Researcher: The target is a methyltransferase-domain-containing protein from Puccinia: MAIPALLIVSPSHLVGVTDADEEVFSLYTELAGWSERATEFDEARSAEAHRHPTRVGSLGFVDSGASVVAIRLEIRPPPQPSSSQQSGIGYSRRGRKAKHDPASQIMKGKEIQVELKQDILATTYRSGDTGSIVWRASIDLAELLWYELLFPSADARPLEMSAEEEHPCWRGFLDMGRLTGAARILELGAGTGSLGILCAGMFPPESTASWTVSDQFDLLAIIARNFGHNCIPLSTAPVPGDHGALHTIEEIDWLEVEKQWLKNQAHLQPNSEPSDCATRRYDLILAVDCLYNEALVLPLLRTLDHFASPPAADTPAGPTLVLVVSELRSSDVVELFLRHWLALRPRWSIFRLPLPLHRPLLNLNISKPHYAIWCGWKN

The starting minibinder is: SSERMRELLTDFLRREKPDLSEEEIREIVEVLMKIYEAHKQIVKLTGKGGTIMQFYFLIKRIMQ

Computed backbone of the complex, before any changes:
Amino acid sequence: MAIPALLIVSPSHLVGVTDADEEVFSLYTELAGWSERATEFDEARSAEAHRHPTRVGSLGFVDSGASVVAIRLEIRPPPQPSSSQQSGIGYSRRGRKAKHDPASQIMKGKEIQVELKQDILATTYRSGDTGSIVWRASIDLAELLWYELLFPSADARPLEMSAEEEHPCWRGFLDMGRLTGAARILELGAGTGSLGILCAGMFPPESTASWTVSDQFDLLAIIARNFGHNCIPLSTAPVPGDHGALHTIEEIDWLEVEKQWLKNQAHLQPNSEPSDCATRRYDLILAVDCLYNEALVLPLLRTLDHFASPPAADTPAGPTLVLVVSELRSSDVVELFLRHWLALRPRWSIFRLPLPLHRPLLNLNISKPHYAIWCGWKN
Amino acid sequence: SSERMRELLTDFLRREKPDLSEEEIREIVEVLMKIYEAHKQIVKLTGKGGTIMQFYFLIKRIMQ
Repeated sequence: MAIPALLIVSPSHLVGVTDADEEVFSLYTELAGWSERATEFDEARSAEAHRHPTRVGSLGFVDSGASVVAIRLEIRPPPQPSSSQQSGIGYSRRGRKAKHDPASQIMKGKEIQVELKQDILATTYRSGDTGSIVWRASIDLAELLWYELLFPSADARPLEMSAEEEHPCWRGFLDMGRLTGAARILELGAGTGSLGILCAGMFPPESTASWTVSDQFDLLAIIARNFGHNCIPLSTAPVPGDHGALHTIEEIDWLEVEKQWLKNQAHLQPNSEPSDCATRRYDLILAVDCLYNEALVLPLLRTLDHFASPPAADTPAGPTLVLVVSELRSSDVVELFLRHWLALRPRWSIFRLPLPLHRPLLNLNISKPHYAIWCGWKN
Repeated sequence: SSERMRELLTDFLRREKPDLSEEEIREIVEVLMKIYEAHKQIVKLTGKGGTIMQFYFLIKRIMQ
């Protein structure tokens, strides 16, 4: 089976998704257990037992009351096993005139600062319109992608930890060189554009990559304002390899794509005669925090099916990699999505990234049990 | 499938009832699997979906 070229982890090291009930049970019981432990830990540390009630499964906003949200993303180097064992803490603090150790200087962190406009009035006057608000999932995924870029693993080994790995290293799952060099990326449900904006600095000037941010028509204006506000060029012409415009913006209404998808099924269109959309091949499709409205589950899935390309003999990059990144809110919405996605097998391969593999070393927010990342591609 | 759900239930019981022996856990899991399979059959016959968390909450009450 052809595997997406962007995926550097063998599928045998991912969690196979074979049944929606089993997946939801696994994820939501893990989440429940984590919430109990987090609450007990906070209570044990606090001077008063009731100082900090911890809630899990909140809406995941950053700041629902502000028209502009300032985001600071700090990427710190992973812990150095030998330096932590050898560290004379007082020596490091006292004697730090410019260090002459080149290895310690290579392991530099990064800070990213952006401002994102929100449309609070749209959420107030239009019930259920949450696409105009900044969501934590996009920030937390951007953190992971920056880690993957800045601290790549030279070894895409199995995710198991052995005794010799008491000092865990960062384990990557994406080929960030291929992604930032030339990948064609489609982001569905871009909302305020936050993910594309936070990731813009990942792409070198010589990159021929493209990143299409997309949403329904009503959100395109706020996306464009946010790109402009952060001084990131944005084009309406989705031309791959075109000069200078890394980011493009496009209307993709999932309900309209679903209508086209249904017409293709009902008219028995020959599978060998693809539409104009089939000539547009993406290497990566991102759907981040798109699982919140039961009515949009099938439209989203059908949009993923519409845009994901299967393997082709003239395309050595393999099939489109689809990443579905979600905060675990309503189990019914997640179950419905997984049940219908699994019903498309064997045309799709569907896996989950085992997020806890990152936890002891990096403590990334995206690795917490209230998130899931699913990886899928057409066979 | 059946083996995967057995693993999930076993891991769940180890977390929730750490004082149970592995033999006791195995016996309870087999009872829970029968309940789960009956639940799945009822869902198939009635056409209702989205019930796995109802099974989880039933387990939590039984284990109280």

Modeller: All structures here, and all judgements of whether a mutation strengthens, weakens or preserves binding, are computed rather than measured.

Researcher: The first round changes the binder's S to G at position 1, a loop residue that grazes target E22. What happens?

Modeller: Predicted binding is unchanged, and the starting design stays. G1 makes a backbone hydrogen bond to target E22, which may be worth little at a flexible chain end.

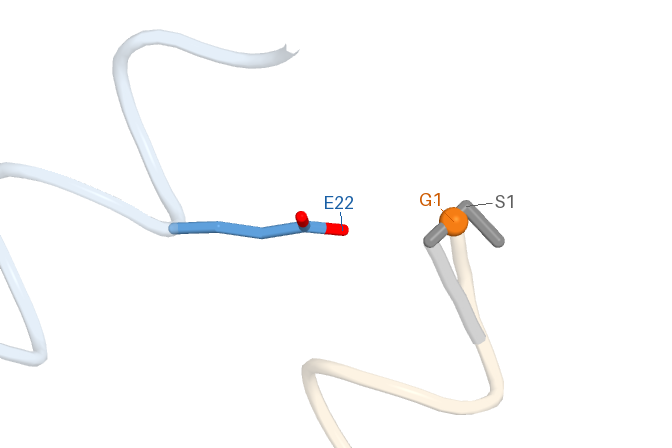
S to G at position 1 beside target E22, with the old side chain in gray, the new in orange and target residues in blue. The close-ups each come from a single predicted structure, whose polar contacts are dashed; the text follows the consensus of the predictions, so the two can differ.

Researcher: What about Y to F at position 36, in helix 2? The tyrosine lightly touches target D21.

Modeller: This is expected to reduce affinity, so Y36 stays. The variant cannot be placed confidently on the target. The missing hydroxyl may matter near an aspartate, but that is an inference from chemistry alone.

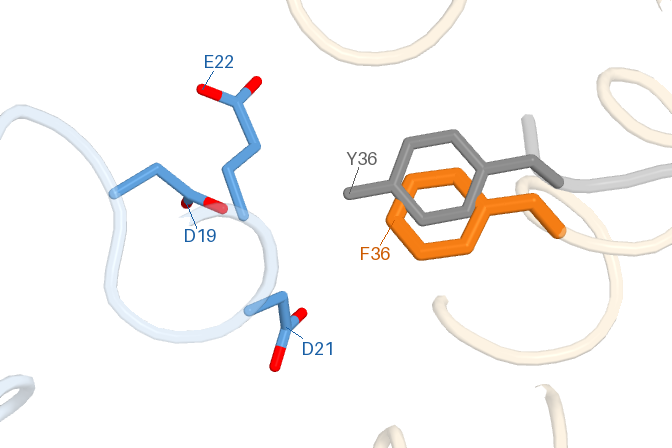
Y to F at position 36, with target D19, D21 and E22.

Researcher: In helix 1, binder R15 brushes target T29 and E30. How does R to I at position 15 fare?

Modeller: Predicted binding is about the same, and the mutation is not kept. I15 has no stable target contact, while binder F12 loses its packing against target T29, and binder I59 against target F25. Those contacts appear dispensable here.

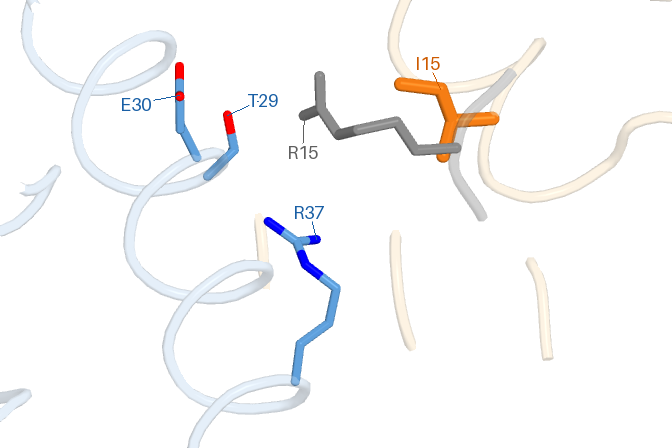
R to I at position 15, with target T29, E30 and R37.

Researcher: And M to L at position 63, in helix 3, where the methionine makes no lasting target contact?

Modeller: That gives a better predicted binder, now the best design so far. L63 does not engage the target either, but binder Y56 gains packing against target A32. Leucine may help indirectly by settling helix 3.

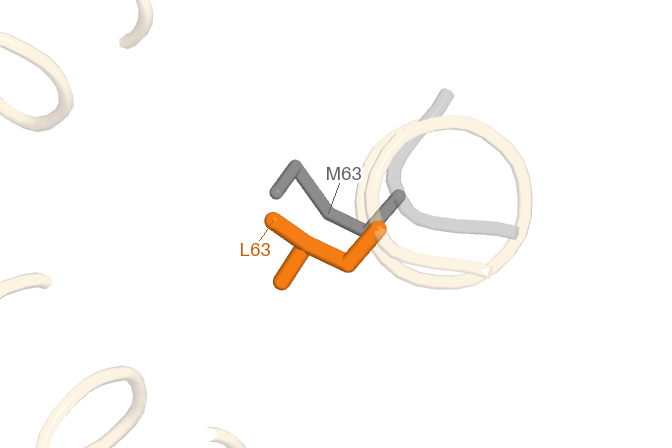
M to L at position 63, with no target residue near enough to draw.

Researcher: Binder H39, in helix 2, also lacks a steady partner on the target. What does H to R at position 39 do?

Modeller: It is expected to enhance affinity and is carried forward. R39 forms a salt bridge with target D21, probably because arginine is longer and more reliably positive than histidine. The gain comes despite binder R4 now lying near the like charge of target R352.

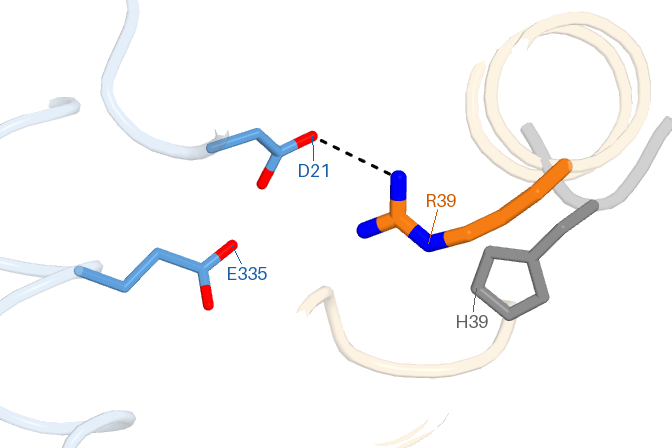
H to R at position 39, with target D21 and E335.

Researcher: Next is M to L at position 5, in helix 1. The methionine rests against target E22 and F25.

Modeller: Predicted binding is sharply reduced, so M5 stays. L5 only skims target E22 and no longer packs against F25, suggesting that branched leucine cannot match methionine's flexible reach. Elsewhere, binder Y36 gains packing and a hydrogen bond with target D21, binder T51 hydrogen-bonds to target D332, and binder R4 leaves target R352. None of this compensates.

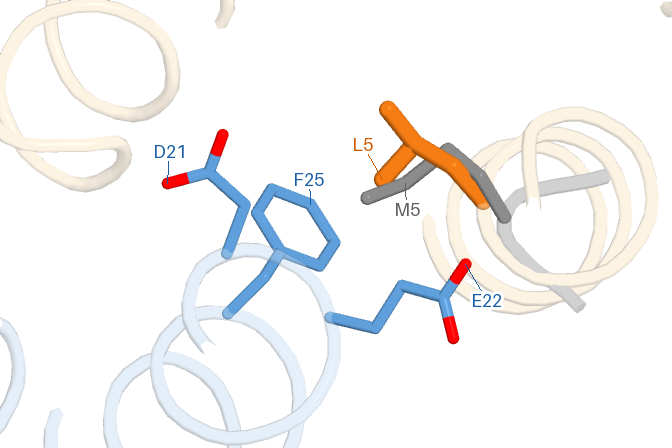
M to L at position 5, with target D21, E22 and F25.

Researcher: In helix 3, binder I52 nestles against target D21, V24 and F25. What follows from I to R at position 52?

Modeller: The variant is far less likely to bind, by the model, and is dropped. It has no reliable pose. Although target D21 is acidic, V24 and F25 are nonpolar, so a long, charged side chain probably fits this spot badly.

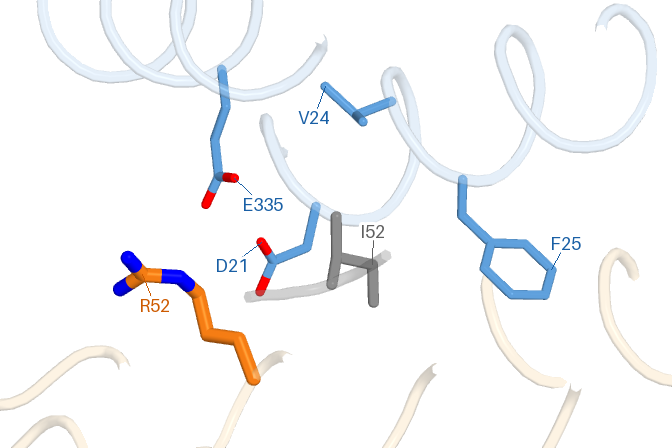
I to R at position 52, laid onto the earlier design's pose, with target D21, V24, F25 and E335.

Researcher: How about R to A at position 39, where the arginine pairs with target D21?

Modeller: That makes a much poorer predicted binder, and R39 is retained. A39 has no stable target contact, and a new hydrogen bond from binder Y36 to target D21 does not make up the loss. With both histidine and alanine trailing arginine, the salt bridge looks important.

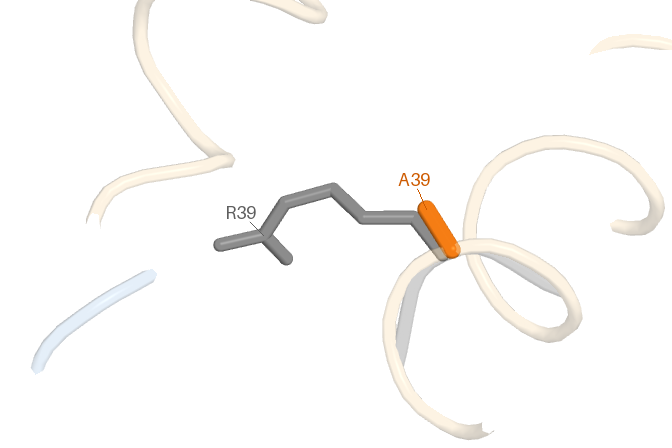
R to A at position 39, with the old binder laid onto the new pose and no target residue near enough to draw.

Researcher: This round combines L to S at position 8, R to K at position 15 and I to M at position 52. Binder L8, in helix 1, lies against target E22, F25 and S26. Binder R15 grazes target T29, and binder I52 meets target D21, V24 and F25.

Modeller: Together they are expected to reduce affinity greatly, and none is kept. The binder's placement becomes uncertain. Disturbing two nonpolar contacts with target F25 is a plausible cause, but no single mutation can be blamed.

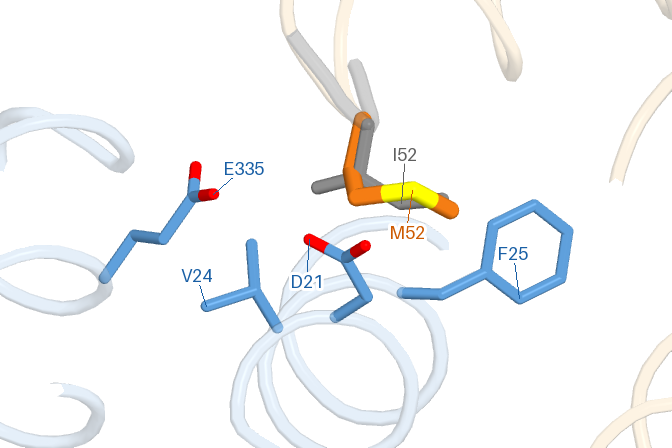
I to M at position 52, laid onto the earlier design's pose, with target D21, V24, F25 and E335.

Researcher: What of K to R at position 40, in helix 2? The lysine only just reaches target D19.

Modeller: Predicted binding is improved, making this the best design so far. R40 forms salt bridges with target D19 and D21, and binder Y36 gains packing against that same D21. Since the charge is unchanged, the likely advantage is arginine's broad guanidinium group, which can span neighbouring carboxylates.

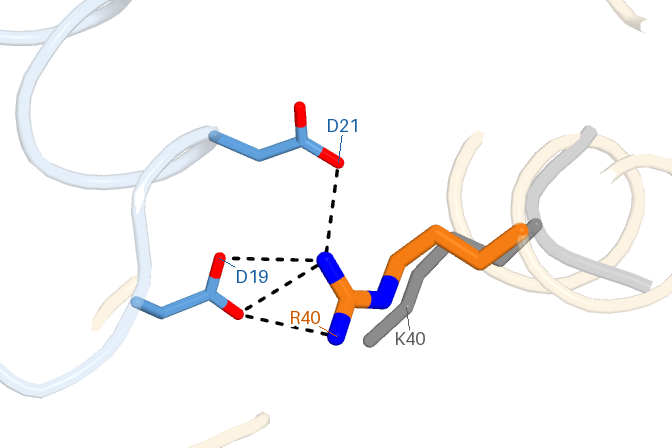
K to R at position 40, with target D19 and D21.

Researcher: Now take S to G at position 1, K to P at position 17 and K to D at position 60. Binder S1 currently has a backbone hydrogen bond to target E22. Binder K17, in a loop, has no steady target partner, while K60, in helix 3, forms a salt bridge with target E36.

Modeller: The combination is less likely to bind, by the model, and is set aside. G1 merely brushes target E22, neither P17 nor D60 holds a target contact, and binder F55 loses its packing against target F25. The glycine was neutral alone earlier, so suspicion falls on the charge reversal near target E36, though the proline could also contribute.

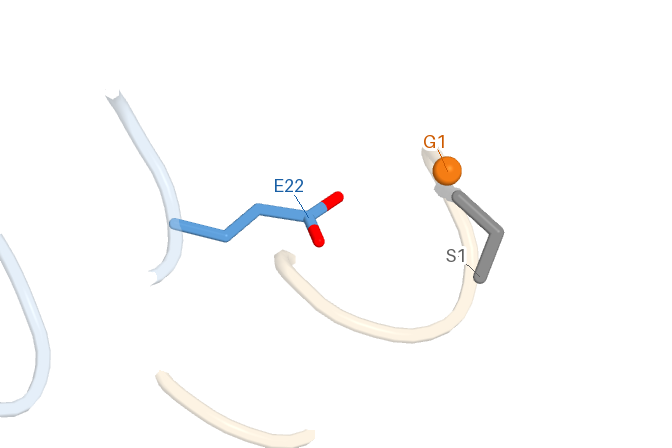
S to G at position 1, with target E22.

Researcher: What about F to L at position 12, I to L at position 42 and V to I at position 43? Binder F12, in helix 1, leans on target T29. The other two, in helix 2, make no sustained target contact.

Modeller: The result is a better predicted binder, and all three are carried forward. L12 packs against target F25, while L42 and I43 remain off the interface. Either the new contact or adjusted packing within the binder could be responsible.

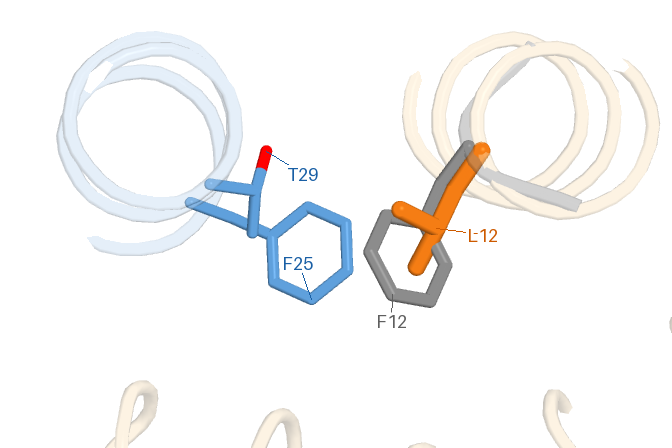
F to L at position 12, with target F25 and T29.

Researcher: And L to F at position 12 alone, replacing the leucine that touches target F25?

Modeller: Predicted binding is essentially unchanged, so L12 stays. F12 makes only glancing contact with target T29, and binder Y56 loses its packing against target A32. This suggests that the previous gain owes more to position 42, 43 or both, though target contacts do not explain how.

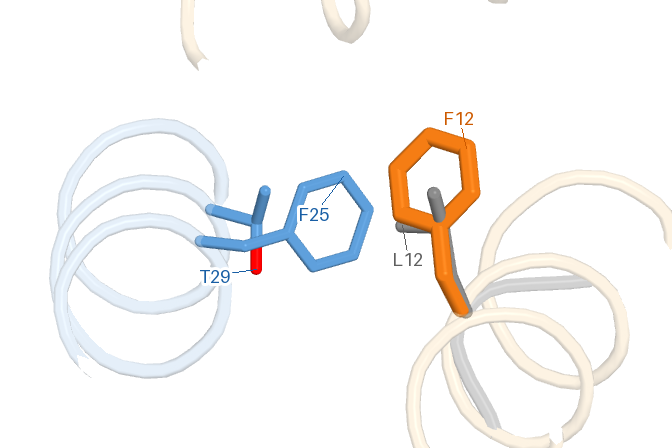
L to F at position 12, with target F25 and T29.

Researcher: Which design is best overall?

Modeller: The one carrying L12, R39, R40, L42, I43 and L63, a far better predicted binder than the start: SSERMRELLTDLLRREKPDLSEEEIREIVEVLMKIYEARRQLIKLTGKGGTIMQFYFLIKRILQ

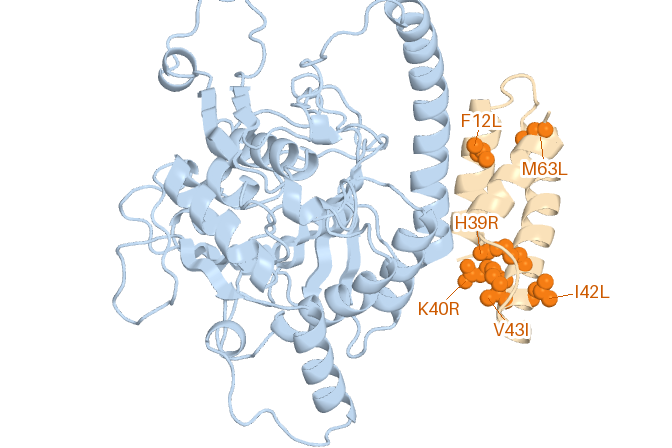
The final complex, with the target in pale blue, the binder in pale orange and side chains that differ from the start as orange spheres.

Researcher: What does this target want from a binder?

Modeller: The predictions favor a nonpolar surface around target F25, supplied by binder M5, L8, L9, L12, I52, F55, Y56 and I59, with binder M53 covering target V24 and Y28. Methionine is preferred to leucine at position 5, whereas position 12 accepts leucine or phenylalanine.

Around that patch, they favor positive side chains facing the target's acids: binder R39 and R40 at target D21, R40 also at target D19, and probably binder K60 at target E36. Binder R4 pairs with target E23, though its contribution is untested. Away from the interface, binder L63 and the L42 and I43 pair appear to help indirectly.

They argue against putting arginine at binder position 52, changing L8 and I52 together, trimming R39 to alanine, removing the hydroxyl of Y36 and, less certainly, making position 60 acidic.